The target is a sugar phosphate isomerase/epimerase protein from Pseudomonadota.

Target sequence: MSPVLVAASAYGADLVRRVGHADLVPMVAAAGAAGLEIRRELFDGPQDLPALRELLAQHKLFSVYSAPFELFGAEGRFDREQIALAMSEAEELGARFLKVSLGHFSAASDLQSLLRFLSHSPIEVLLENDQTPQGGRLEPIVSFLALCTGNGYAFGMTFDMGNWHWQGVDPETAARSLAPHVRYVHCKGVQDHKGKLRAVPLQAQDSHWQEMLAHFPTGILRAIEFPLVGSDLEETTRRHVAMLAAV

Starting nanobody, numbered sequentially along the chain: QVQLVESGGGSVQAGGSLRLSCAASGRTDGIAIMAWFRQAPGKERENVAVIDTSDGSTYYAESVKGRFTISRDNAKNTVYLQMNSLKPEDTAVYYCAAVVLTYGPGGYLIASLYWGQGTQVTVSS

The predicted pose of the binder on its target:
């Protein structure tokens, strides 16, 4: 059985902001998940991250910390202040990974500073492909990773199978290209509805997402990142956790 | 598969100029990024300048900004580093690097990083 996380955003931004991540923990654990992905953008007010860490531990859940920050800002500079803040928060949370996006990578002056910062950081940072032109295209990502490797840093990825569609990237090509770097997979379906892309639940009979997972090591960490809806959220979560865990 | 050959290094007085060249040969059609790095004695290798071959955008380390210019000649697969207002702190071995993107069997993308052998630049006070 492969370890499955639930991304908190699966329950909708309004719910998570209203009840807080802590209130999700017992349900996610009872549903058989291995962990919860904590979404910084869904915080409402100050957070007691050490208390959330303790609650997760009590329920035998680990966490991934997702921050809506880019490694490189619009001018191509390493955004050290934001990333240092996110790293400090990830440490207080006891997260296994800190997940961020590439941003406006320039391969310029900040690469050495970035890699030195990350080499001394207590939590491993994972790069996620997002939906943006700067952070969701295959060529900039593979170029950045190659430069990091050339500087002696094996940068790990969160592979989001759905986000590729926003930039017209073939997810299969991306999976084959990035597999050596992938540590964690975000799983969702994508549907074009009247010219607008939306994240949708995965179906157990659909082989596409299962075939994409087959590019990665058996048992690779994976997360539900699609809407979980219904009158019984625990049961809905349990079914989808079991579905992803079985692949 | 890609070979990088640097030239143009040498000795110069502080305040002087040098121009480095890096010629790429072999299977060069996939070069996405070309860059200059340098390594001074007892220090870590550092990125000095980068050029993106797709749109010509350029980036520089703060220590060389305004003094160094990276450029390239696409027809000859050659990248240059014009170094002006040189300081003793610029003394280092300068390395050319290229990120090469190729499509493998089945269409997937492979990224490879190639290095030149380096050329010595010495700036005396």
């Amino acid at each position: 059985m492969s370890p499955v996380l639930v991304a908190a955003s699966a329950y909708g931004a309004d719910l998570v902001r209203r009840v807080g991540h802590a209130d999700l923990v017992p349900m996610v654990a009872a549903a058989g998940a291995a962990g919860l992905e904590i979404r910084r953008e869904l915080f409402d007010g100050p957070q007691d991250l050490p208390a959330l860490r303790e609650l997760l531990a009590q329920h035998k859940l680990f966490s991934v910390y997702s921050a809506p920050f880019e490694l490189f800002g619009a001018e191509g500079r390493f955004d050290r202040e934001q990333i240092a803040l996110a790293m400090s928060e990830a440490e207080e949370l006891g997260a296994r990974f800190l997940k961020v996006s590439l941003g406006h990578f320039s391969a310029a002056s900040d690469l050495q500073s970035l890699l030195r910062f990350l080499s001394h950081s207590p939590i491993e940072v994972l790069l996620e492909n997002d939906q943006t032109p700067q952070g969701g295209r295959l060529e900039p990502i593979v170029s950045f990773l190659a430069l990091c490797t050339g500087n002696g840093y094996a940068f790990g990825m969160t592979f989001d199978m759905g986000n590729w569609h926003w930039q017209g990237v073939d997810p299969e090509t991306a999976a084959r290209s990035l597999a050596p770097h992938v540590r964690y997979v975000h799983c969702k379906g994508v549907q074009d509805h009247k010219g607008k892309l939306r994240a949708v639940p995965l179906q157990a009979q659909d082989s596409h997402w299962q075939e994409m997972l087959a590019h990665f090591p058996t048992g690779i960490l994976r997360a539900i990142e699609f809407p979980l809806v219904g009158s019984d959220l625990e049961e809905t979560t349990r079914r989808h956790v079991a579905m992803l865990a079985a692949v | 598969q890609v070979q990088l050959v640097e030239s143009g290094g040498g000795s110069v007085q502080a305040g002087g100029s040098l121009r480095l060249s890096c010629a790429a040969s072999g299977r060069t059609d996939g070069i996405a990024i070309m860059a200059w790095f340098r390594q001074a004695p007892g220090k870590e290798r550092e990125n000095v300048a980068v050029i993106d071959t797709s749109d010509g955008s350029t980036y520089y380390a703060e220590s060389v900004k305004g003094r160094f210019t990276i450029s390239r000649d696409n027809a000859k697969n050659t990248v240059y580093l014009q170094m002006n207002s040189l300081k003793p702190e610029d003394t280092a071995v300068y390395y050319c690097a290229a990120v090469v993107l190729t499509y493998g069997p089945g269409g997937y993308l492979i990224a490879s990083l190639y290095w030149g052998q380096g050329t010595q630049v010495t700036v005396s006070s």

All structures and binding changes here were computed by a structure prediction model, not measured.

## Candidate 1

Val99Arg/Leu101Phe made predicted affinity far lower. In the binder's CDR3 loop, Val99 had rested against the target's Ser143, Ala146 and Leu147, and Leu101 against its Glu139 and Val142. The variant could not be placed reliably. A long, charged arginine may fit poorly on this largely nonpolar helix surface, although the mutations were not separated.

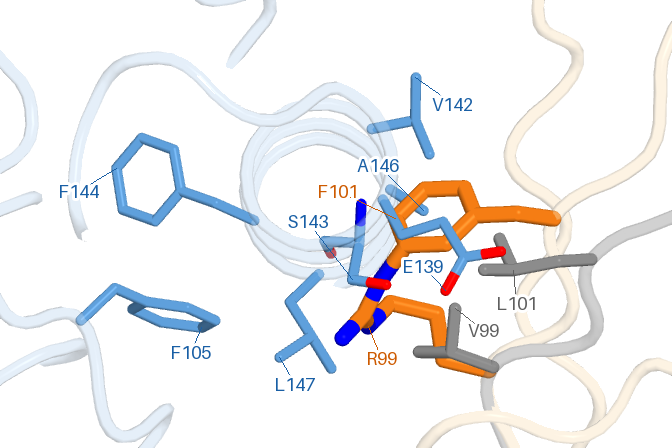
Val99Arg/Leu101Phe laid onto the earlier pose near target Glu139, Val142 and Leu147, with old side chains gray, new ones orange and target residues blue. Dashes in these pictures mark polar contacts in a single prediction; the description keeps to bonds found in a majority of the models.

## Candidate 2

Predicted affinity was far lower with Tyr103His/Leu113Thr. In CDR3, Tyr103 had grazed target Glu139 and Leu113 had covered target Gly150. No trustworthy pose emerged. Glycine leaves a helix surface open, and a short, polar threonine may cover it poorly.

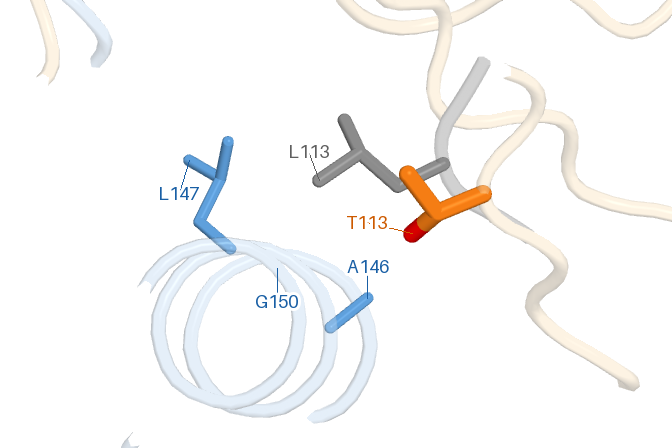
Leu113Thr beside target Ala146, Leu147 and Gly150.

## Candidate 3

Tyr59Asp/Val99Pro/Leu109Val lowered predicted affinity. In CDR2, Asp59 kept tyrosine's contact with target Ala108, reached Ser109 and hydrogen-bonded to the Asp110 backbone. In CDR3, however, Pro99 retained only target Leu147, and Val109 lost target Glu139 and Val142. Reduced coverage of the helix probably outweighed the gains.

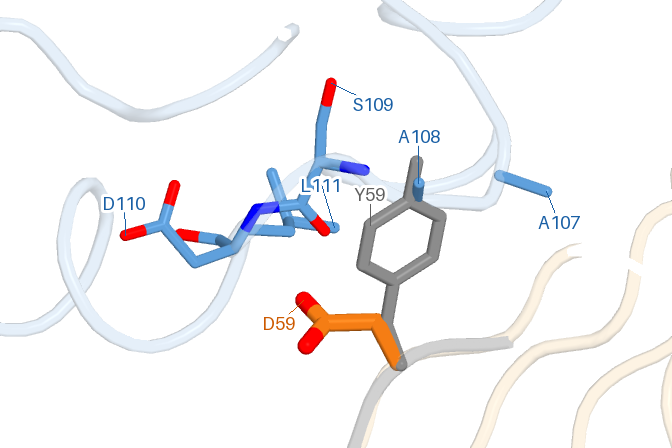
Tyr59Asp near target Ala108, Ser109 and Asp110, with the old binder laid onto the new pose.

## Candidate 4

Leu113Phe raised predicted affinity and became the best design so far. Leucine had contacted target Gly150, while phenylalanine also reached Leu147. Its broad, nonpolar ring plausibly covered this patch better, enough to offset binder Val99 losing target Ser143.

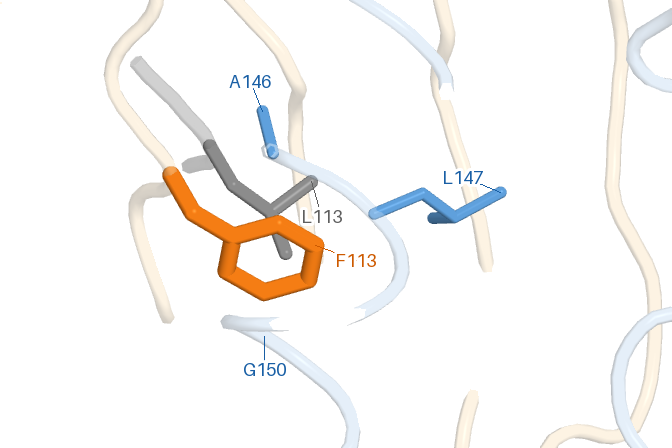
Leu113Phe beside target Ala146, Leu147 and Gly150.

## Candidate 5

With Thr58Met/Leu109Arg, predicted affinity fell sharply. CDR2 position 58 stayed at the fringe of the interface. Arg109 formed a salt bridge with target Glu139 and kept both the Leu138 contact and the backbone hydrogen bond to Ser177, but lost Val142. An exposed charge pair may have been a poor trade for leucine's nonpolar fit.

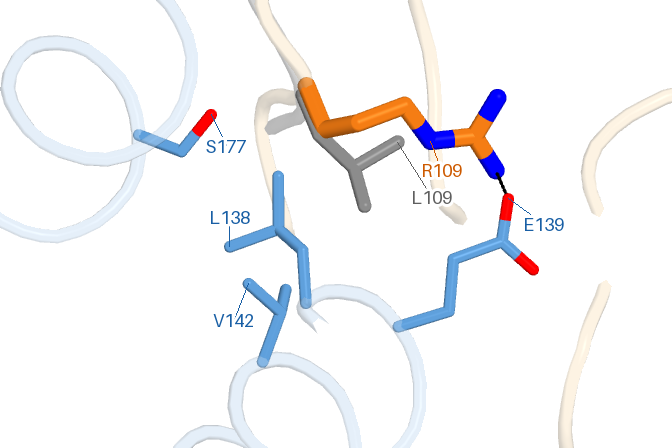
Leu109Arg among target Leu138, Glu139, Val142 and Ser177.

## Candidate 6

Asp52Met/Tyr59Glu/Pro105Asp gave far lower predicted affinity. CDR2 residue 52 shifted from target Ala107 to Phe105 and Ser106. Tyr59 had lain against target Ala108 and hydrogen-bonded to Asp110, whereas Glu59 only brushed Ala107, perhaps repelled by the aspartate. In CDR3, Asp105 lost proline's backbone hydrogen bond to target Arg176. Either loss could have mattered.

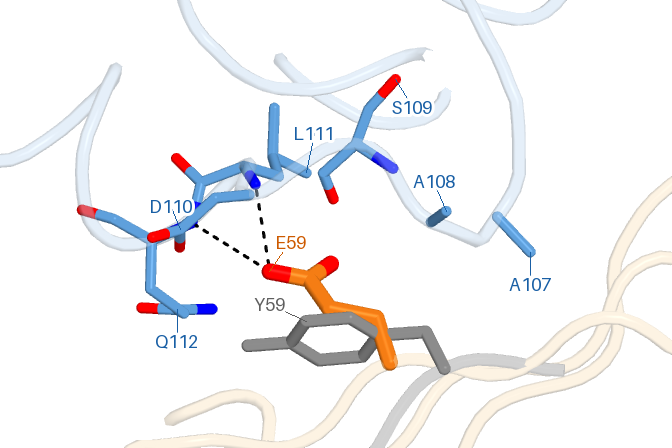
Tyr59Glu beside the target stretch from Ala107 to Gln112.

## Candidate 7

Predicted affinity was far higher for Asp55Asn/Ser57Thr/Ile110Thr, which became the best design so far. Direct changes were modest: in CDR2, Asn55 stayed clear of the target and Thr57 skimmed its Ala107 as well as Ala108, while Thr110 in CDR3 newly grazed target Ser177.

Elsewhere, binder Gly106 gained a backbone hydrogen bond to target Thr173, binder Tyr108 reached Ser177 and binder Val99 regained Ser143, though binder Asp52 lost Ala107. CDR3 may have settled more snugly, but no single mutation could be credited.

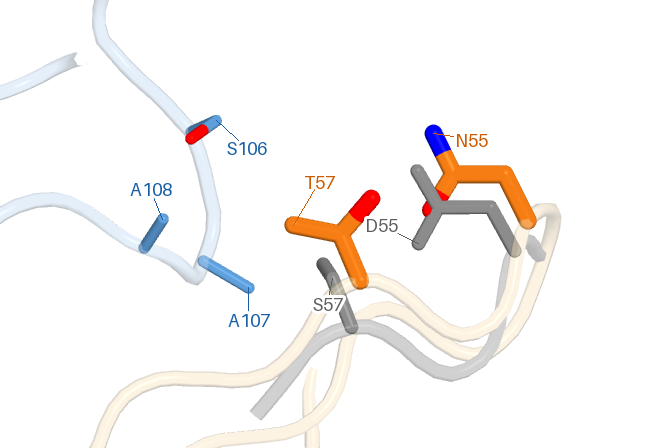
Ser57Thr and Asp55Asn near target Ser106, Ala107 and Ala108.

## Candidate 8

Tyr108Glu/Phe113His left predicted affinity far lower. Binder Glu108 stayed against target Arg176 but lost Ser177. His113 hydrogen-bonded to the target's Ala146 backbone and reached Thr149, yet gave up Leu147, as did binder Val99. The new polar contact apparently could not compensate for the lost packing.

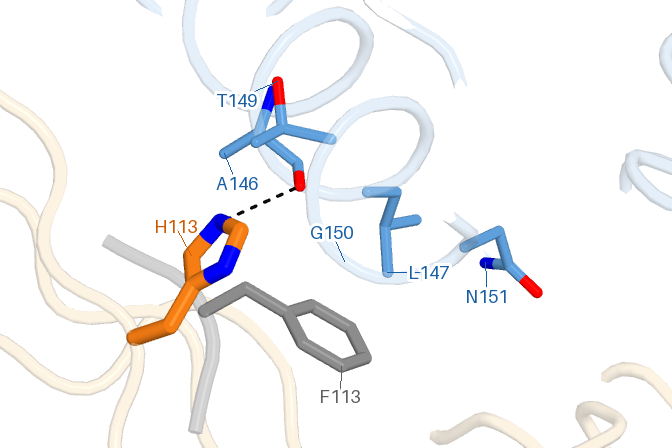
Phe113His near target Ala146, Leu147, Thr149 and Gly150.

## Candidate 9

A large drop in predicted affinity followed Val50Tyr/Thr58Tyr/Leu109Met. In CDR2, Tyr50 added hydrogen bonds to the target backbone at Ala107 and Ser109, and Tyr58 remained peripheral. Met109 kept leucine's contacts. Elsewhere, binder Tyr103 lost a hydrogen bond to target Glu139, binder Val99 lost Ser143 and binder Phe113 lost Ala146. The added bulk may have shifted the binder.

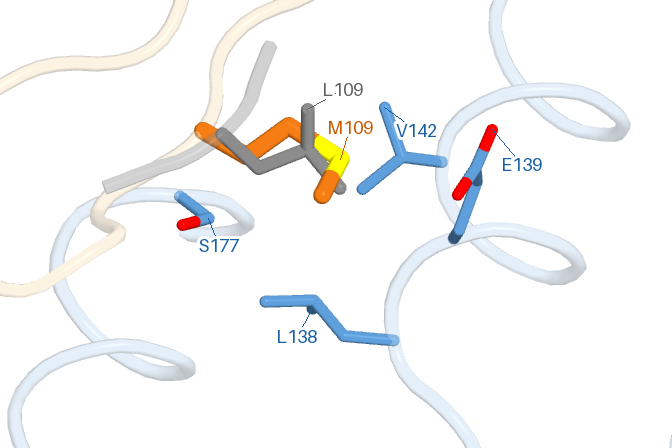
Leu109Met among target Leu138, Glu139, Val142 and Ser177.

## Candidate 10

Val50Ile/Phe113Trp also brought predicted affinity far lower. Ile50 touched target Ala107 more faintly than valine had. Trp113 kept phenylalanine's contacts and hydrogen-bonded to the target's Ala146 backbone, but binder Val99 lost Ser143 and Leu147, and framework Asn47 lost target Gln112. Either larger side chain could have unseated its neighbors.

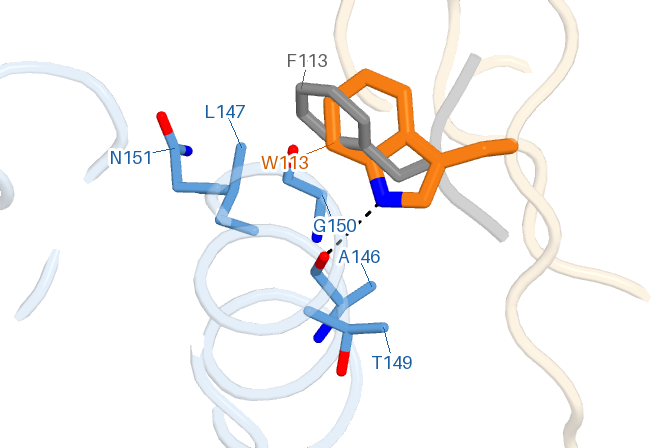
Phe113Trp near target Ala146, Leu147 and Gly150.

## Candidate 11

Thr53Val/Leu101Phe produced higher predicted affinity and was carried forward. CDR2 position 53 made no lasting target contact before or after. Leu101 had by now contacted only target Glu139, whereas Phe101 spanned Glu139, Val142 and Ser143. Nearby contacts rearranged, and binder Ile33 in CDR1 gained target Leu147.

The ring's wider coverage was the likelier cause, though it was not isolated. Its success here also cast suspicion on Arg99 in candidate 1.

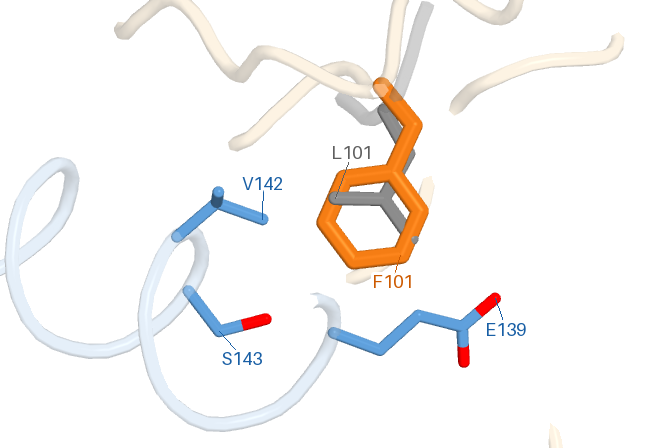
Leu101Phe beside target Glu139, Val142 and Ser143.

## Candidate 12

Predicted affinity became far lower with Tyr103Asp/Thr110Ile. Asp103 lost tyrosine's hydrogen bond to target Glu139, being shorter and sharing the glutamate's charge. Ile110 lost threonine's contact with target Ser177. The links from binder Gly106 to Thr173 and binder Tyr108 to Ser177 also vanished. Both had arrived alongside Thr110, suggesting that it supported this loop arrangement.

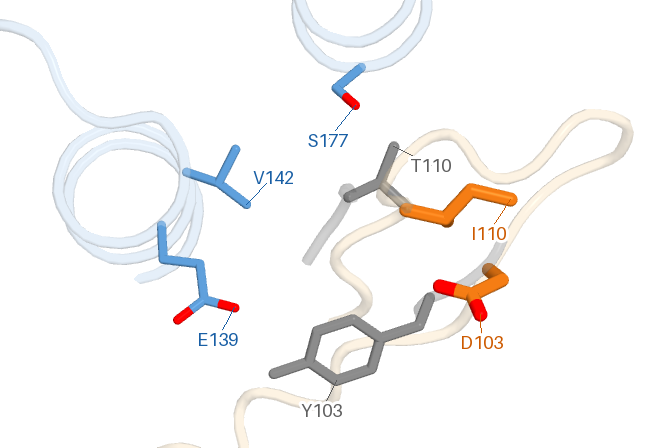
Thr110Ile and Tyr103Asp near target Glu139, Val142 and Ser177.

## Candidate 13

For Ala111Trp/Phe113Gln, predicted affinity was far lower. Ala111 in CDR3 had sat against target Val142, and Phe113 against Leu147 and Gly150. The model found no reliable arrangement for the variant. Tryptophan may have been too large for alanine's space, and glutamine too polar for the ring's patch.

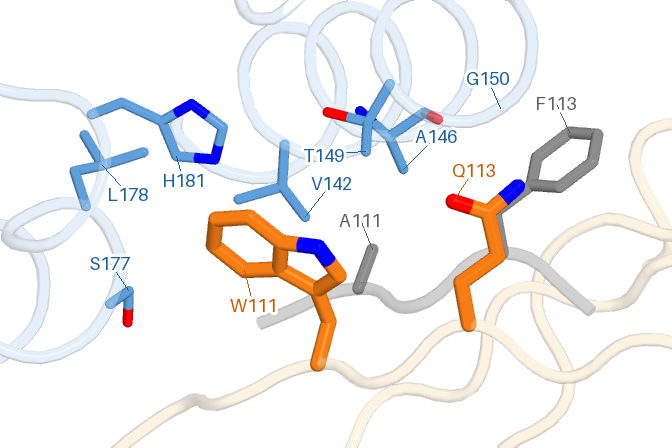
Ala111Trp/Phe113Gln near target Val142, Ala146, Gly150 and Ser177.

## Candidate 14

Tyr59Ile/Pro105Val/Phe113Glu sharply lowered predicted affinity. Binder Pro105 had only skimmed target Arg176, but Tyr59 had covered target Ala108 through Asp110, and Phe113 had covered Leu147 and Gly150. The new pose was too uncertain to interpret. Isoleucine cannot supply tyrosine's hydrogen bond, and glutamate probably suited the nonpolar patch poorly.

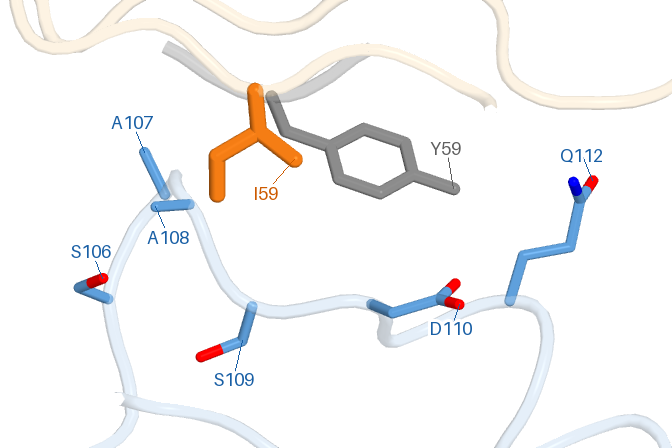
Tyr59Ile laid onto the earlier pose near target Ala108, Ser109 and Asp110.

## Candidate 15

The reversion Phe113Leu gave lower predicted affinity. Leucine kept target Gly150 but lost Leu147, and binder Phe101 lost target Ser143. Together with candidate 4, this isolated the predicted benefit of phenylalanine in two different backgrounds.

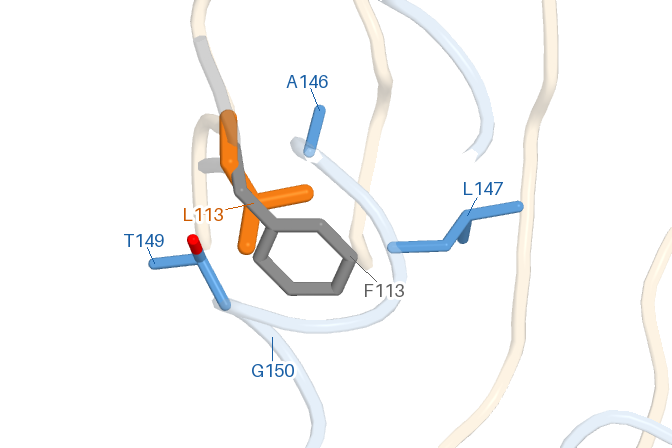
Phe113Leu beside target Ala146, Leu147 and Gly150.

## Candidate 16

With Tyr59Arg/Phe101Leu, predicted affinity was far lower. Arg59 kept target Ala108 but hydrogen-bonded to Ser106, abandoning Ser109 and Asp110. Leu101 retained only target Glu139, and binder Ile33, Thr57 and Val99 also lost contacts. Removing both rings probably loosened CDR2 and CDR3 together.

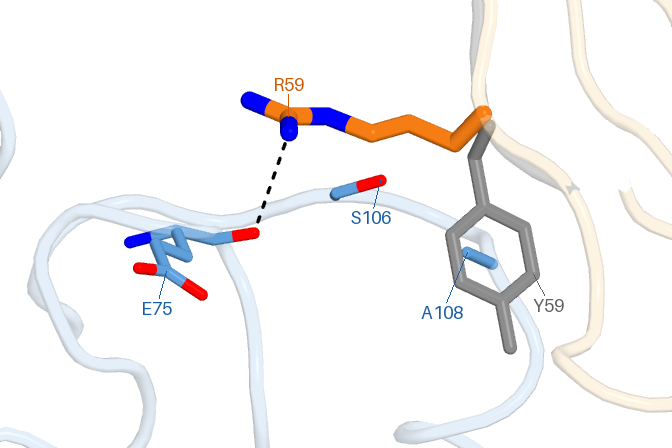
Tyr59Arg near target Glu75, Ser106 and Ala108, with the old binder laid onto the new pose.

## What the predictions favor

Candidate 11 was the best design overall, with a confidently modelled interface and far higher predicted affinity than the start. It carried Thr53Val/Asp55Asn/Ser57Thr/Leu101Phe/Ile110Thr/Leu113Phe.

Final sequence: QVQLVESGGGSVQAGGSLRLSCAASGRTDGIAIMAWFRQAPGKERENVAVIDVSNGTTYYAESVKGRFTISRDNAKNTVYLQMNSLKPEDTAVYYCAAVVFTYGPGGYLTASFYWGQGTQVTVSS

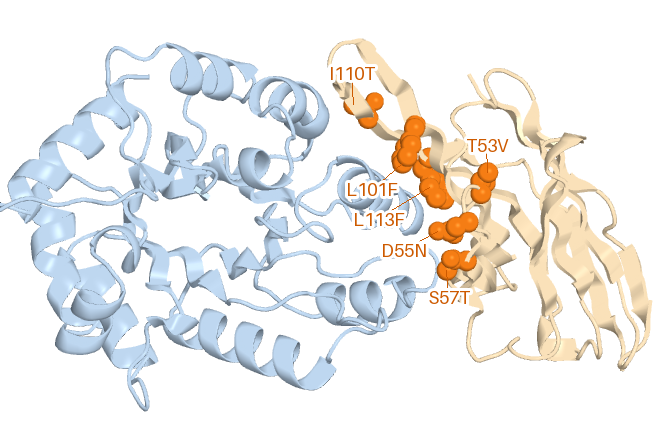
The final complex, with the target pale blue, the binder pale orange and side chains that differ from the start as orange spheres.

The predictions favored nonpolar CDR3 coverage of the target surface from Leu138 to Gly150. The firmest evidence supported binder Phe113 over target Leu147 and Gly150. Less directly, it supported Phe101 and Leu109 around target Glu139 and Val142, with compact Val99 and Ala111 alongside.

At the edges, the favored side chains carried hydroxyl groups: binder Tyr59 hydrogen-bonding to target Asp110, Tyr103 to Glu139, Tyr108 resting against Arg176 and Ser177, and Thr110 against Ser177.

The predictions argued against charges at binder positions 59, 99, 103, 108 and 109, polar replacements or tryptophan at 113, and extra bulk at 50 or 111, although these were tested only in combinations. New hydrogen bonds and salt bridges did not raise predicted affinity when existing packing was lost.